The target was a GAF domain-containing protein from Paenibacillus, possibly a single domain of it. Its binding site combined exposed arginines and glutamates with nonpolar side chains from helices and a strand.

Target sequence: MPEIIGIAAEQLHRLRLDTHSDFVAVALPDSDQRIRFHYADGNDNDRYRHMIVRSGRGVAGVAILLDRMSRLEKGHPQFEKLRLECPVMLAEKLYAAVAIPVILPLNGRGVLLTGSRSFRTYTDHETELMLMTTEAISEWFRINEITEKK

Starting 70-residue helical minibinder: NEDEPITPEELRIDLEMAQLMYDDLEEMRERRGEYDDEEIEEVVRETFREFMGLSDARIDIVLEQYRARQ

Computed backbone of the complex, before any changes:
């Protein structure tokens, strides 16, 4: 049984409901060092599993490059470009998204992406919940790294 | 290069992605008056390759099928 999938699914589902979002996903580095989406809630298809986050590109890649929250919402001067460079937004028909880096062991980085199929602006409370979710995920991987070593 | 054949579900998703990308890029061209058809295709191919991980061979198949359905 994939323990990572079970814990991530519960965390992502709760976050999606509490932020009133349509989609939540986590991208993590693979063995080839590419950052891909591994877990999602609210997805309409499984295309996200193959999508790659490149540092500095798209709403998710900007979050990784700058090591901070990145938002994409109506009125952003580069909305179309940043959305195109995050094709999970196209695949899931998202028109608002927040990306937050996930701190991983050995200086690794993932990203939590939360989004809506309607244009909207996320509140400070909602983005705080997203931050708390990234912290929970980071802690889980930290604990599992120690456990896997044993 | 993709070692496995494209499933019908994967092809459907890839064709939808192509439509969404072309719609966005065509709208940008109308607003800015900049991109020709070859430049738009280059962006579509880059997105498939760099952000979706498709091989060049699979991109060729997807775009050939996309154009045939236009």
């Amino acid at each position: 049984m994939p323990e990572i999938i079970g814990i991530a699914a519960e965390q992502l589902h709760r976050l999606r409901l509490d932020t009133h979002s349509d989609f939540v996903a986590v991208a993590l580095p693979d063995s080839d060092q590419r950052i891909r989406f591994h877990y999602a809630d609210g997805n309409d298809n499984d295309r996200y599993r193959h999508m790659i986050v490149r540092s500095g590109r798209g709403v998710a890649g900007v979050a990784i490059l700058l090591d901070r929250m990145s938002r994409l919402e109506k009125g952003h001067p580069q909305f179309e470009k940043l959305r195109l460079e995050c094709p999970v937004m196209l695949a899931e028909k998202l028109y608002a998204a927040v990306a937050i880096p996930v701190i991983l062991p050995l200086n690794g980085r993932g990203v939590l992406l939360t989004g809506s199929r309607s244009f909207r602006t996320y509140t400070d409370h909602e983005t705080e919940l997203m931050l708390m979710t990234t912290e929970a995920i980071s802690e889980w991987f930290r604990i599992n790294e120690i456990t896997e070593k044993k | 290069n993709e070692d496995e054949p494209i499933t019908p579900e994967e092809l459907r998703i890839d064709l939808e992605m192509a439509q969404l990308m072309y719609d966005d890029l065509e709208e940008m061209r109308e607003r800015r008056g900049e991109y020709d058809d070859e430049e738009i295709e280059e962006v579509v191919r880059e997105t498939f390759r760099e952000f979706m991980g498709l091989s060049d061979a699979r991109i060729d198949i997807v775009l050939e099928q996309y154009r045939a359905r236009q």

All structures and binding outcomes here came from computation, not measurement. Each round changed the binder of the baseline, the best design so far.

## Round 1: Val43Glu, Phe51Gln

Val43 grazed target Leu84. Phe51 lay against target Arg54, Arg57, Glu85 and Pro87, its backbone hydrogen-bonded to Ile52. Computed binding went down. Gln51 kept that backbone bond but packed less widely, while Glu43 paired with Arg57 close to Glu85. Lost packing or repulsion between the glutamates may have been responsible.

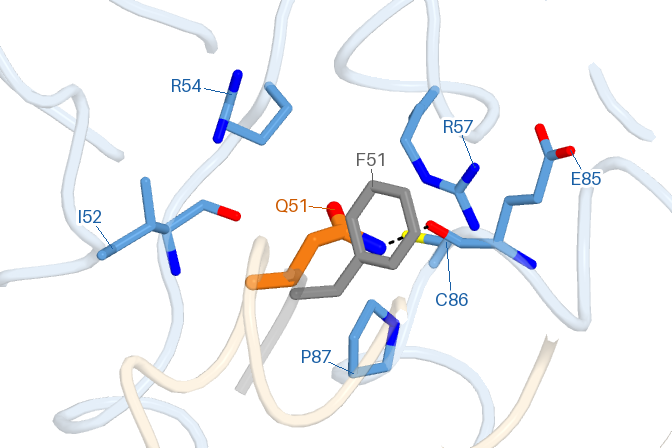
Phe51Gln near target Ile52, Arg54, Arg57, Glu85 and Pro87, with the old side chain gray, the new orange and target residues blue. Here and below, any dashes link polar atoms that lie close in one sampled model; the text follows the consensus of the predictions, so the two can differ.

## Round 2: Asp14Ser, Glu46Pro

Asp14 and Glu46 formed salt bridges with target Arg47 and Arg57, respectively. The changes were predicted to be harmless. Neither replacement held a steady contact, but binder Glu9 and Ile13 reached target His50, perhaps compensating.

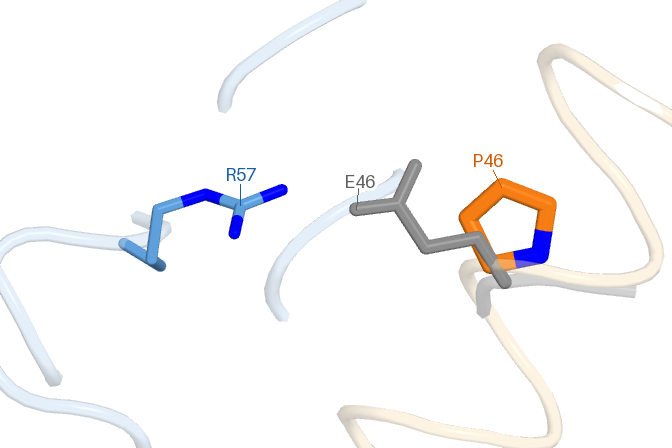
Glu46Pro with target Arg57.

## Round 3: Glu50Arg, Phe51Leu

Glu50 paired with target Arg54, beside the Phe51 ring on Pro87. Predicted binding was sharply reduced, and no reliable complex emerged. Reversing a charge beside target arginines and removing the ring were both plausible causes.

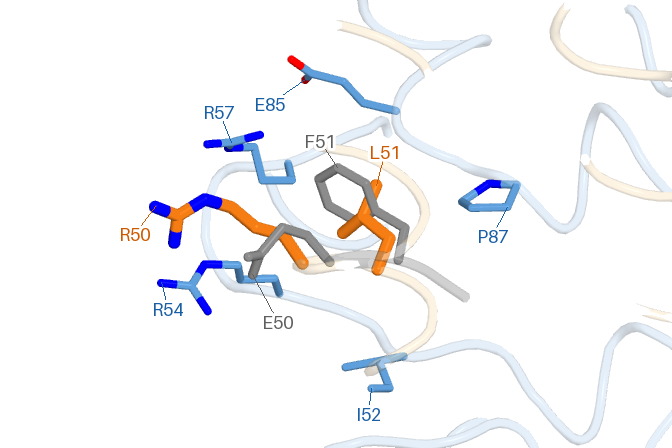
Phe51Leu and Glu50Arg near target Arg54, Arg57 and Pro87.

## Round 4: Met52Arg, Leu54Phe

Met52 rested on target Met51 and Pro87, and Leu54 brushed Arg47. The variant came out far behind in the prediction, its placement uncertain. A charge probably suited that nonpolar patch poorly, though the bulkier Phe54 may have contributed.

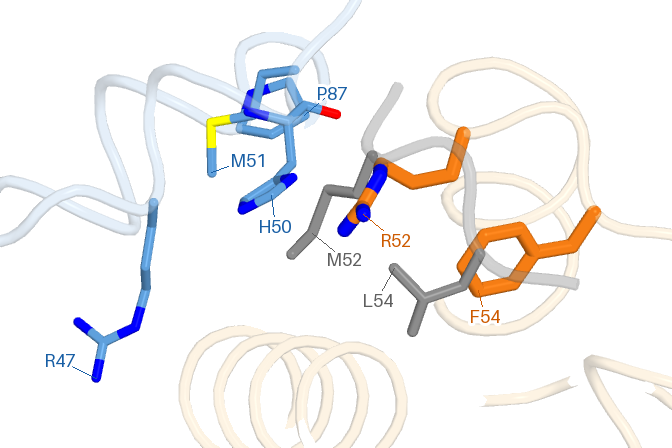
Met52Arg and Leu54Phe near target Arg47, His50, Met51 and Pro87.

## Round 5: Glu50Gln, Phe51Ile

These changes neutralized the partner of target Arg54 and replaced the ring on Pro87 with a branched side chain. They were predicted to impair binding severely. With no dependable model, the lost charge and altered shape remained equally suspect.

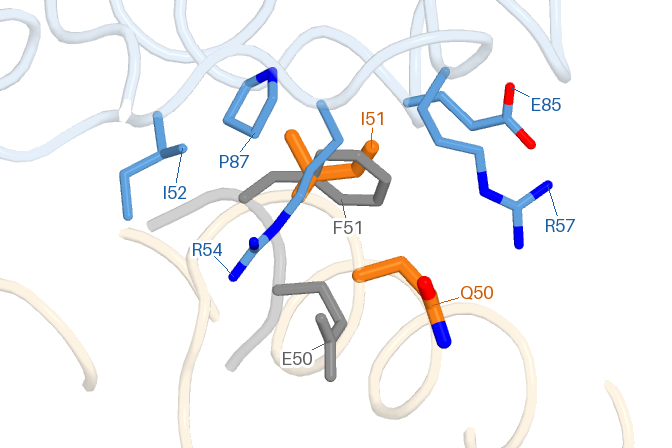
Phe51Ile and Glu50Gln near target Arg54, Arg57 and Pro87.

## Round 6: Glu50Arg, Phe51Ala

The acid facing target Arg54 became basic again, and the ring on Pro87 shrank to a methyl group. Computed binding went down steeply, leaving no credible docking. Repulsion and lost packing may have combined.

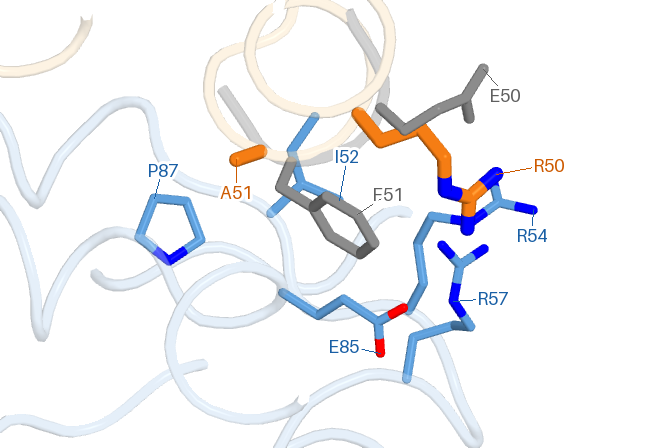
Phe51Ala and Glu50Arg, laid onto the baseline pose, near target Arg54, Arg57 and Pro87.

## Round 7: Ile13Leu, Phe51Asn

Ile13 touched target Asn45 and Arg47, while Phe51 spanned Arg54, Arg57, Glu85 and Pro87. Predicted binding was essentially unchanged. Leu13 met Arg47 and His50. Asn51 retained Pro87 and hydrogen-bonded to Arg57 and the backbones of Ile52 and Glu85, suggesting that well-placed polar bonds could substitute for aromatic packing.

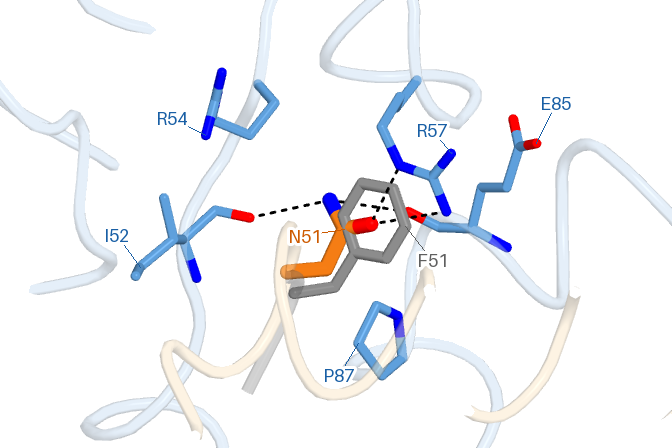
Phe51Asn among target Ile52, Arg54, Arg57, Glu85 and Pro87.

## Round 8: Glu16Lys, Glu46Gly

Glu16 paired with target Lys93, and Glu46 with Arg57. The changes were predicted to be harmful. Lys16 lay against Arg47 and near Lys93, and Gly46 made no lasting contact. Since losing Glu46 had been tolerated in round 2, repulsion at Lys16 or glycine's loosening of the helix seemed likelier causes.

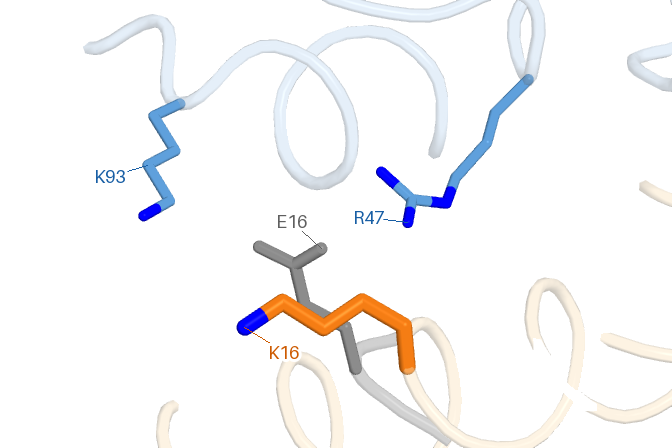
Glu16Lys with target Arg47 and Lys93.

## Round 9: Leu20Phe, Glu50Asp

Leu20 sat against target Leu90, and Glu50 reached Arg54. The pair fell far behind in the prediction, without a trustworthy bound structure. Aspartate kept the charge but may have been too short, or phenylalanine too bulky.

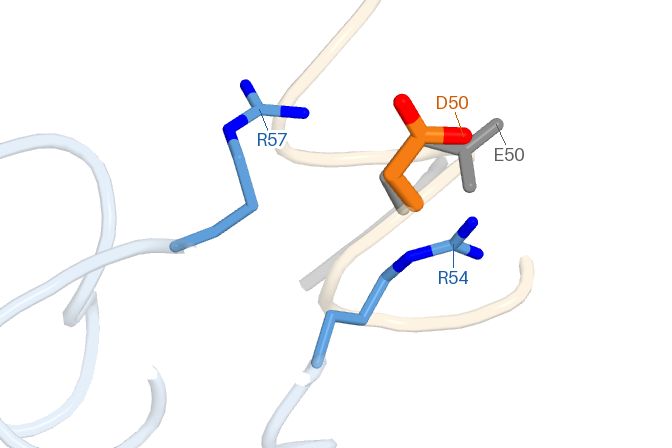
Glu50Asp with target Arg54 and Arg57.

## Round 10: Glu2Asp, Arg31Glu, Arg69Glu

Of the original residues, only Arg31 steadily engaged the target, pairing with Glu80. Computed binding stayed about level. None of the replacements held a contact, so that salt bridge appeared dispensable.

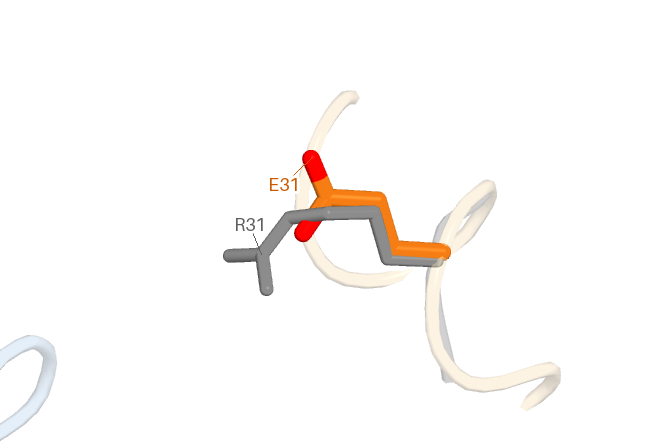
Arg31Glu, with the old binder laid onto the new pose and no target residue close enough to draw.

## Round 11: Met17Trp, Phe51Pro

Met17 nestled among target Met51, Pro87, Leu90 and Ala91, and Phe51 bonded to the Ile52 backbone. Predicted binding was greatly reduced, with no convincing arrangement of the partners. Tryptophan may have crowded the patch, and proline may have distorted the helix presenting that backbone bond.

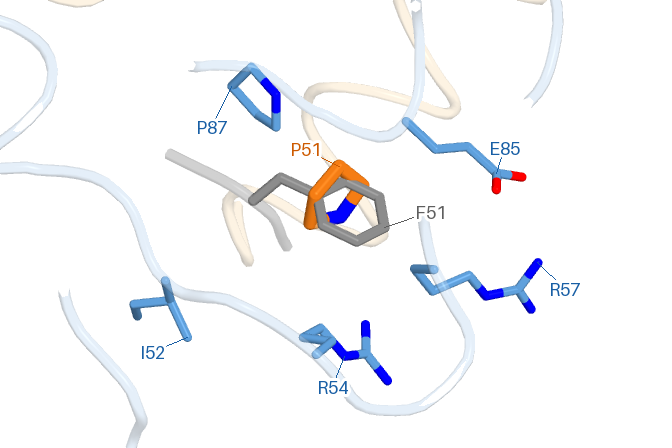
Phe51Pro near target Ile52, Arg54, Arg57, Glu85 and Pro87.

## Round 12: Arg31Gln, Glu46Asp, Glu50Lys

The original residues formed salt bridges with target Glu80, Arg57 and Arg54, respectively. Replacing them was predicted to impair binding. Gln31 lost contact, Asp46 scarcely reached Arg57, and Lys50 kept touching Arg54, with a backbone hydrogen bond, but brought positive charge near Arg57. Earlier tolerance at positions 31 and 46 pointed tentatively to Lys50.

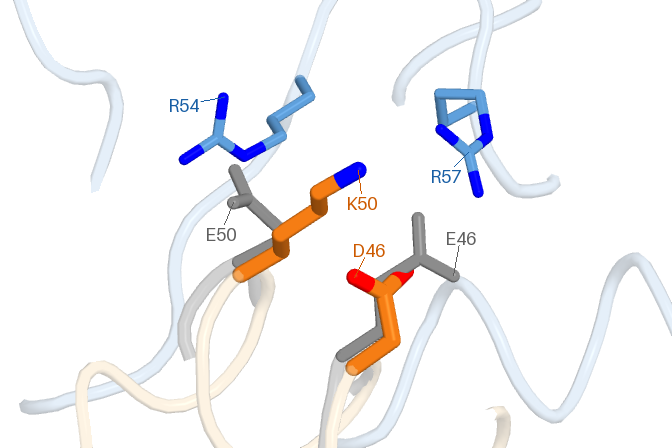
Glu50Lys and Glu46Asp with target Arg54 and Arg57.

## Round 13: Glu16Lys, Glu50Gln

The two glutamates faced target Lys93 and Arg54, respectively. Computed binding went down heavily, and the binder could not be reliably placed. The loss exceeded that in round 8, which shared Glu16Lys, hinting that Glu50 mattered more than Glu46.

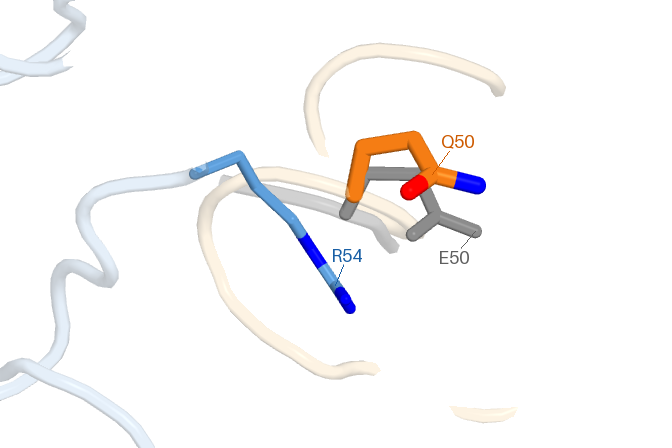
Glu50Gln with target Arg54.

## Round 14: Met21Phe, Asp24Glu, Met52Phe

Met21 touched target Leu84, Asp24 paired with Arg83, and Met52 covered Met51 and Pro87. Together the changes were predicted to improve binding greatly, and they became the baseline. Phe21 settled on Pro87 and Leu90, Glu24 kept Arg83 while reaching Leu90, and Phe52 added His50 to the methionine's partners. Fuller coverage of the nonpolar surface probably helped, though no change was tested alone.

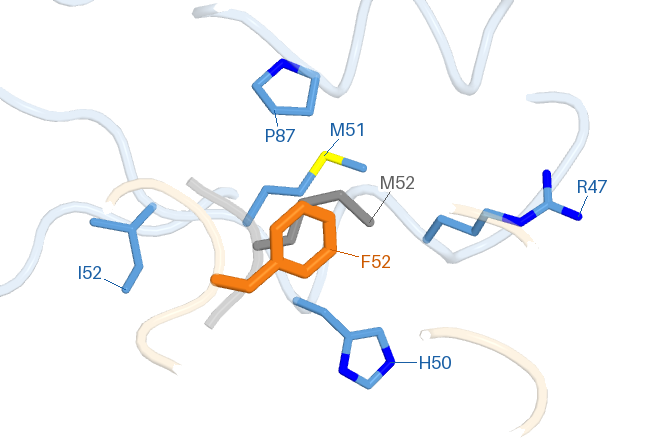
Met52Phe near target His50, Met51 and Pro87.

## Round 15: Arg49Glu, Arg58Lys

Arg49 only skimmed target Arg54, and Arg58 had no steady partner in this baseline. The variant came out ahead in the prediction and was carried forward. Glu49 and Lys58 were similarly detached, so their contacts did not explain the gain. A more negative binder may have better suited the arginine-rich site.

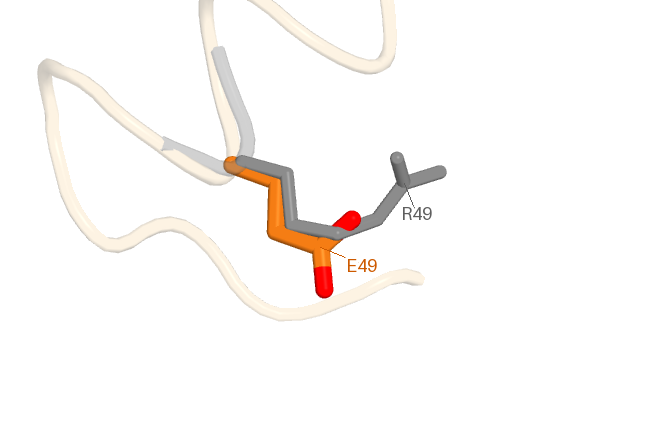
Arg49Glu, with no target residue close enough to draw.

## Round 16: Met28Lys, Phe52Gly

Met28 leaned on target Glu80, and Phe52 on His50, Met51 and Pro87. The changes were predicted to be very harmful, and no reliable complex remained. Glycine presumably left the nonpolar patch uncovered, although Lys28 could have contributed.

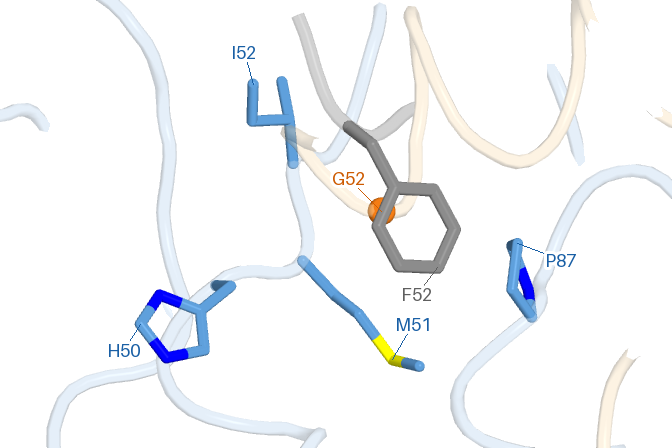
Phe52Gly near target His50, Met51 and Pro87.

## Round 17: Glu16Asn, Phe52Trp

Glu16 now paired with target Arg47, while Phe52 still covered His50, Met51 and Pro87. Predicted binding was much reduced. Asn16 lost contact, and Trp52 kept Met51 and Pro87 but exchanged His50 for Arg47. The missing salt bridge, an oversized ring or both could have been the cause.

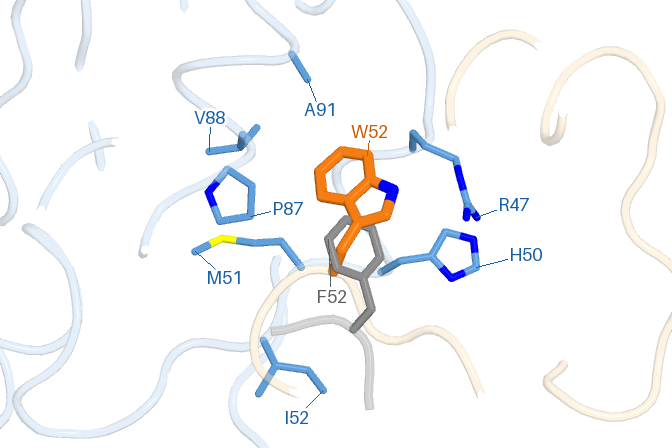
Phe52Trp near target Arg47, His50, Met51 and Pro87.

## Round 18: Ile13Val, Asp14Ser

Ile13 lay against target Arg47 and His50, whereas Asp14 no longer had a steady partner. Computed binding went up, and the variant became the baseline. Val13 kept the same neighbors and Ser14 remained free, so the contacts offered no clear explanation.

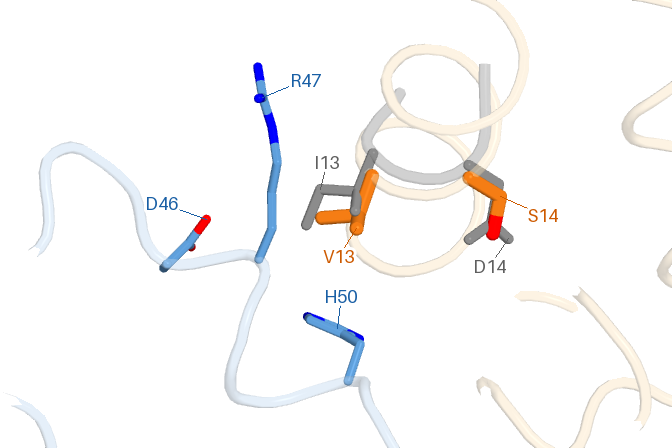
Ile13Val and Asp14Ser near target Asp46, Arg47 and His50.

## The resulting design

The best design combined the changes from rounds 14, 15 and 18. It came out far ahead of the start in the prediction, with a confidently modelled interface.

Final sequence: NEDEPITPEELRVSLEMAQLFYDELEEMRERRGEYDDEEIEEVVRETFEEFFGLSDAKIDIVLEQYRARQ

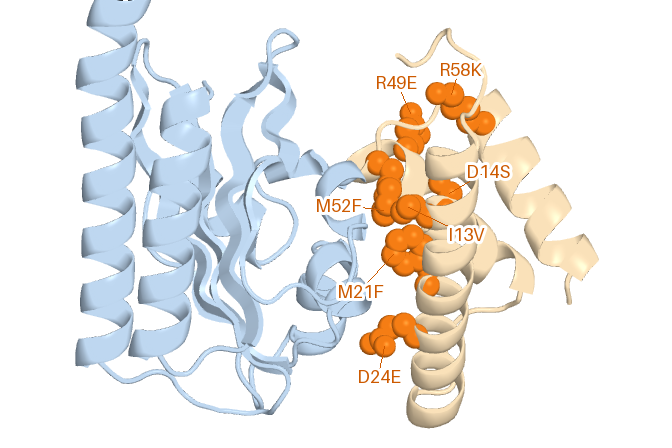
The final complex, with the target pale blue, the binder pale orange and side chains differing from the start as orange spheres.

The predictions favored a nonpolar center, with binder Met17, Leu20, Phe21 and Phe52 covering target Met51, Pro87, Leu90 and Ala91. Binder position 51 supplied a backbone bond to target Ile52 and accommodated phenylalanine or a hydrogen-bonding asparagine. Around this center, they favored glutamates facing target basic residues, especially Glu50 at Arg54, along with Glu16 at Arg47 and Glu24 at Arg83. The salt bridges of binder Arg31 and Glu46 appeared more expendable.

Because changes always came in groups, the cautions remained inferences. The predictions argued against replacing Glu50, adding positive charge near the target's arginines and lysine, and putting glycine, arginine or tryptophan at binder position 52.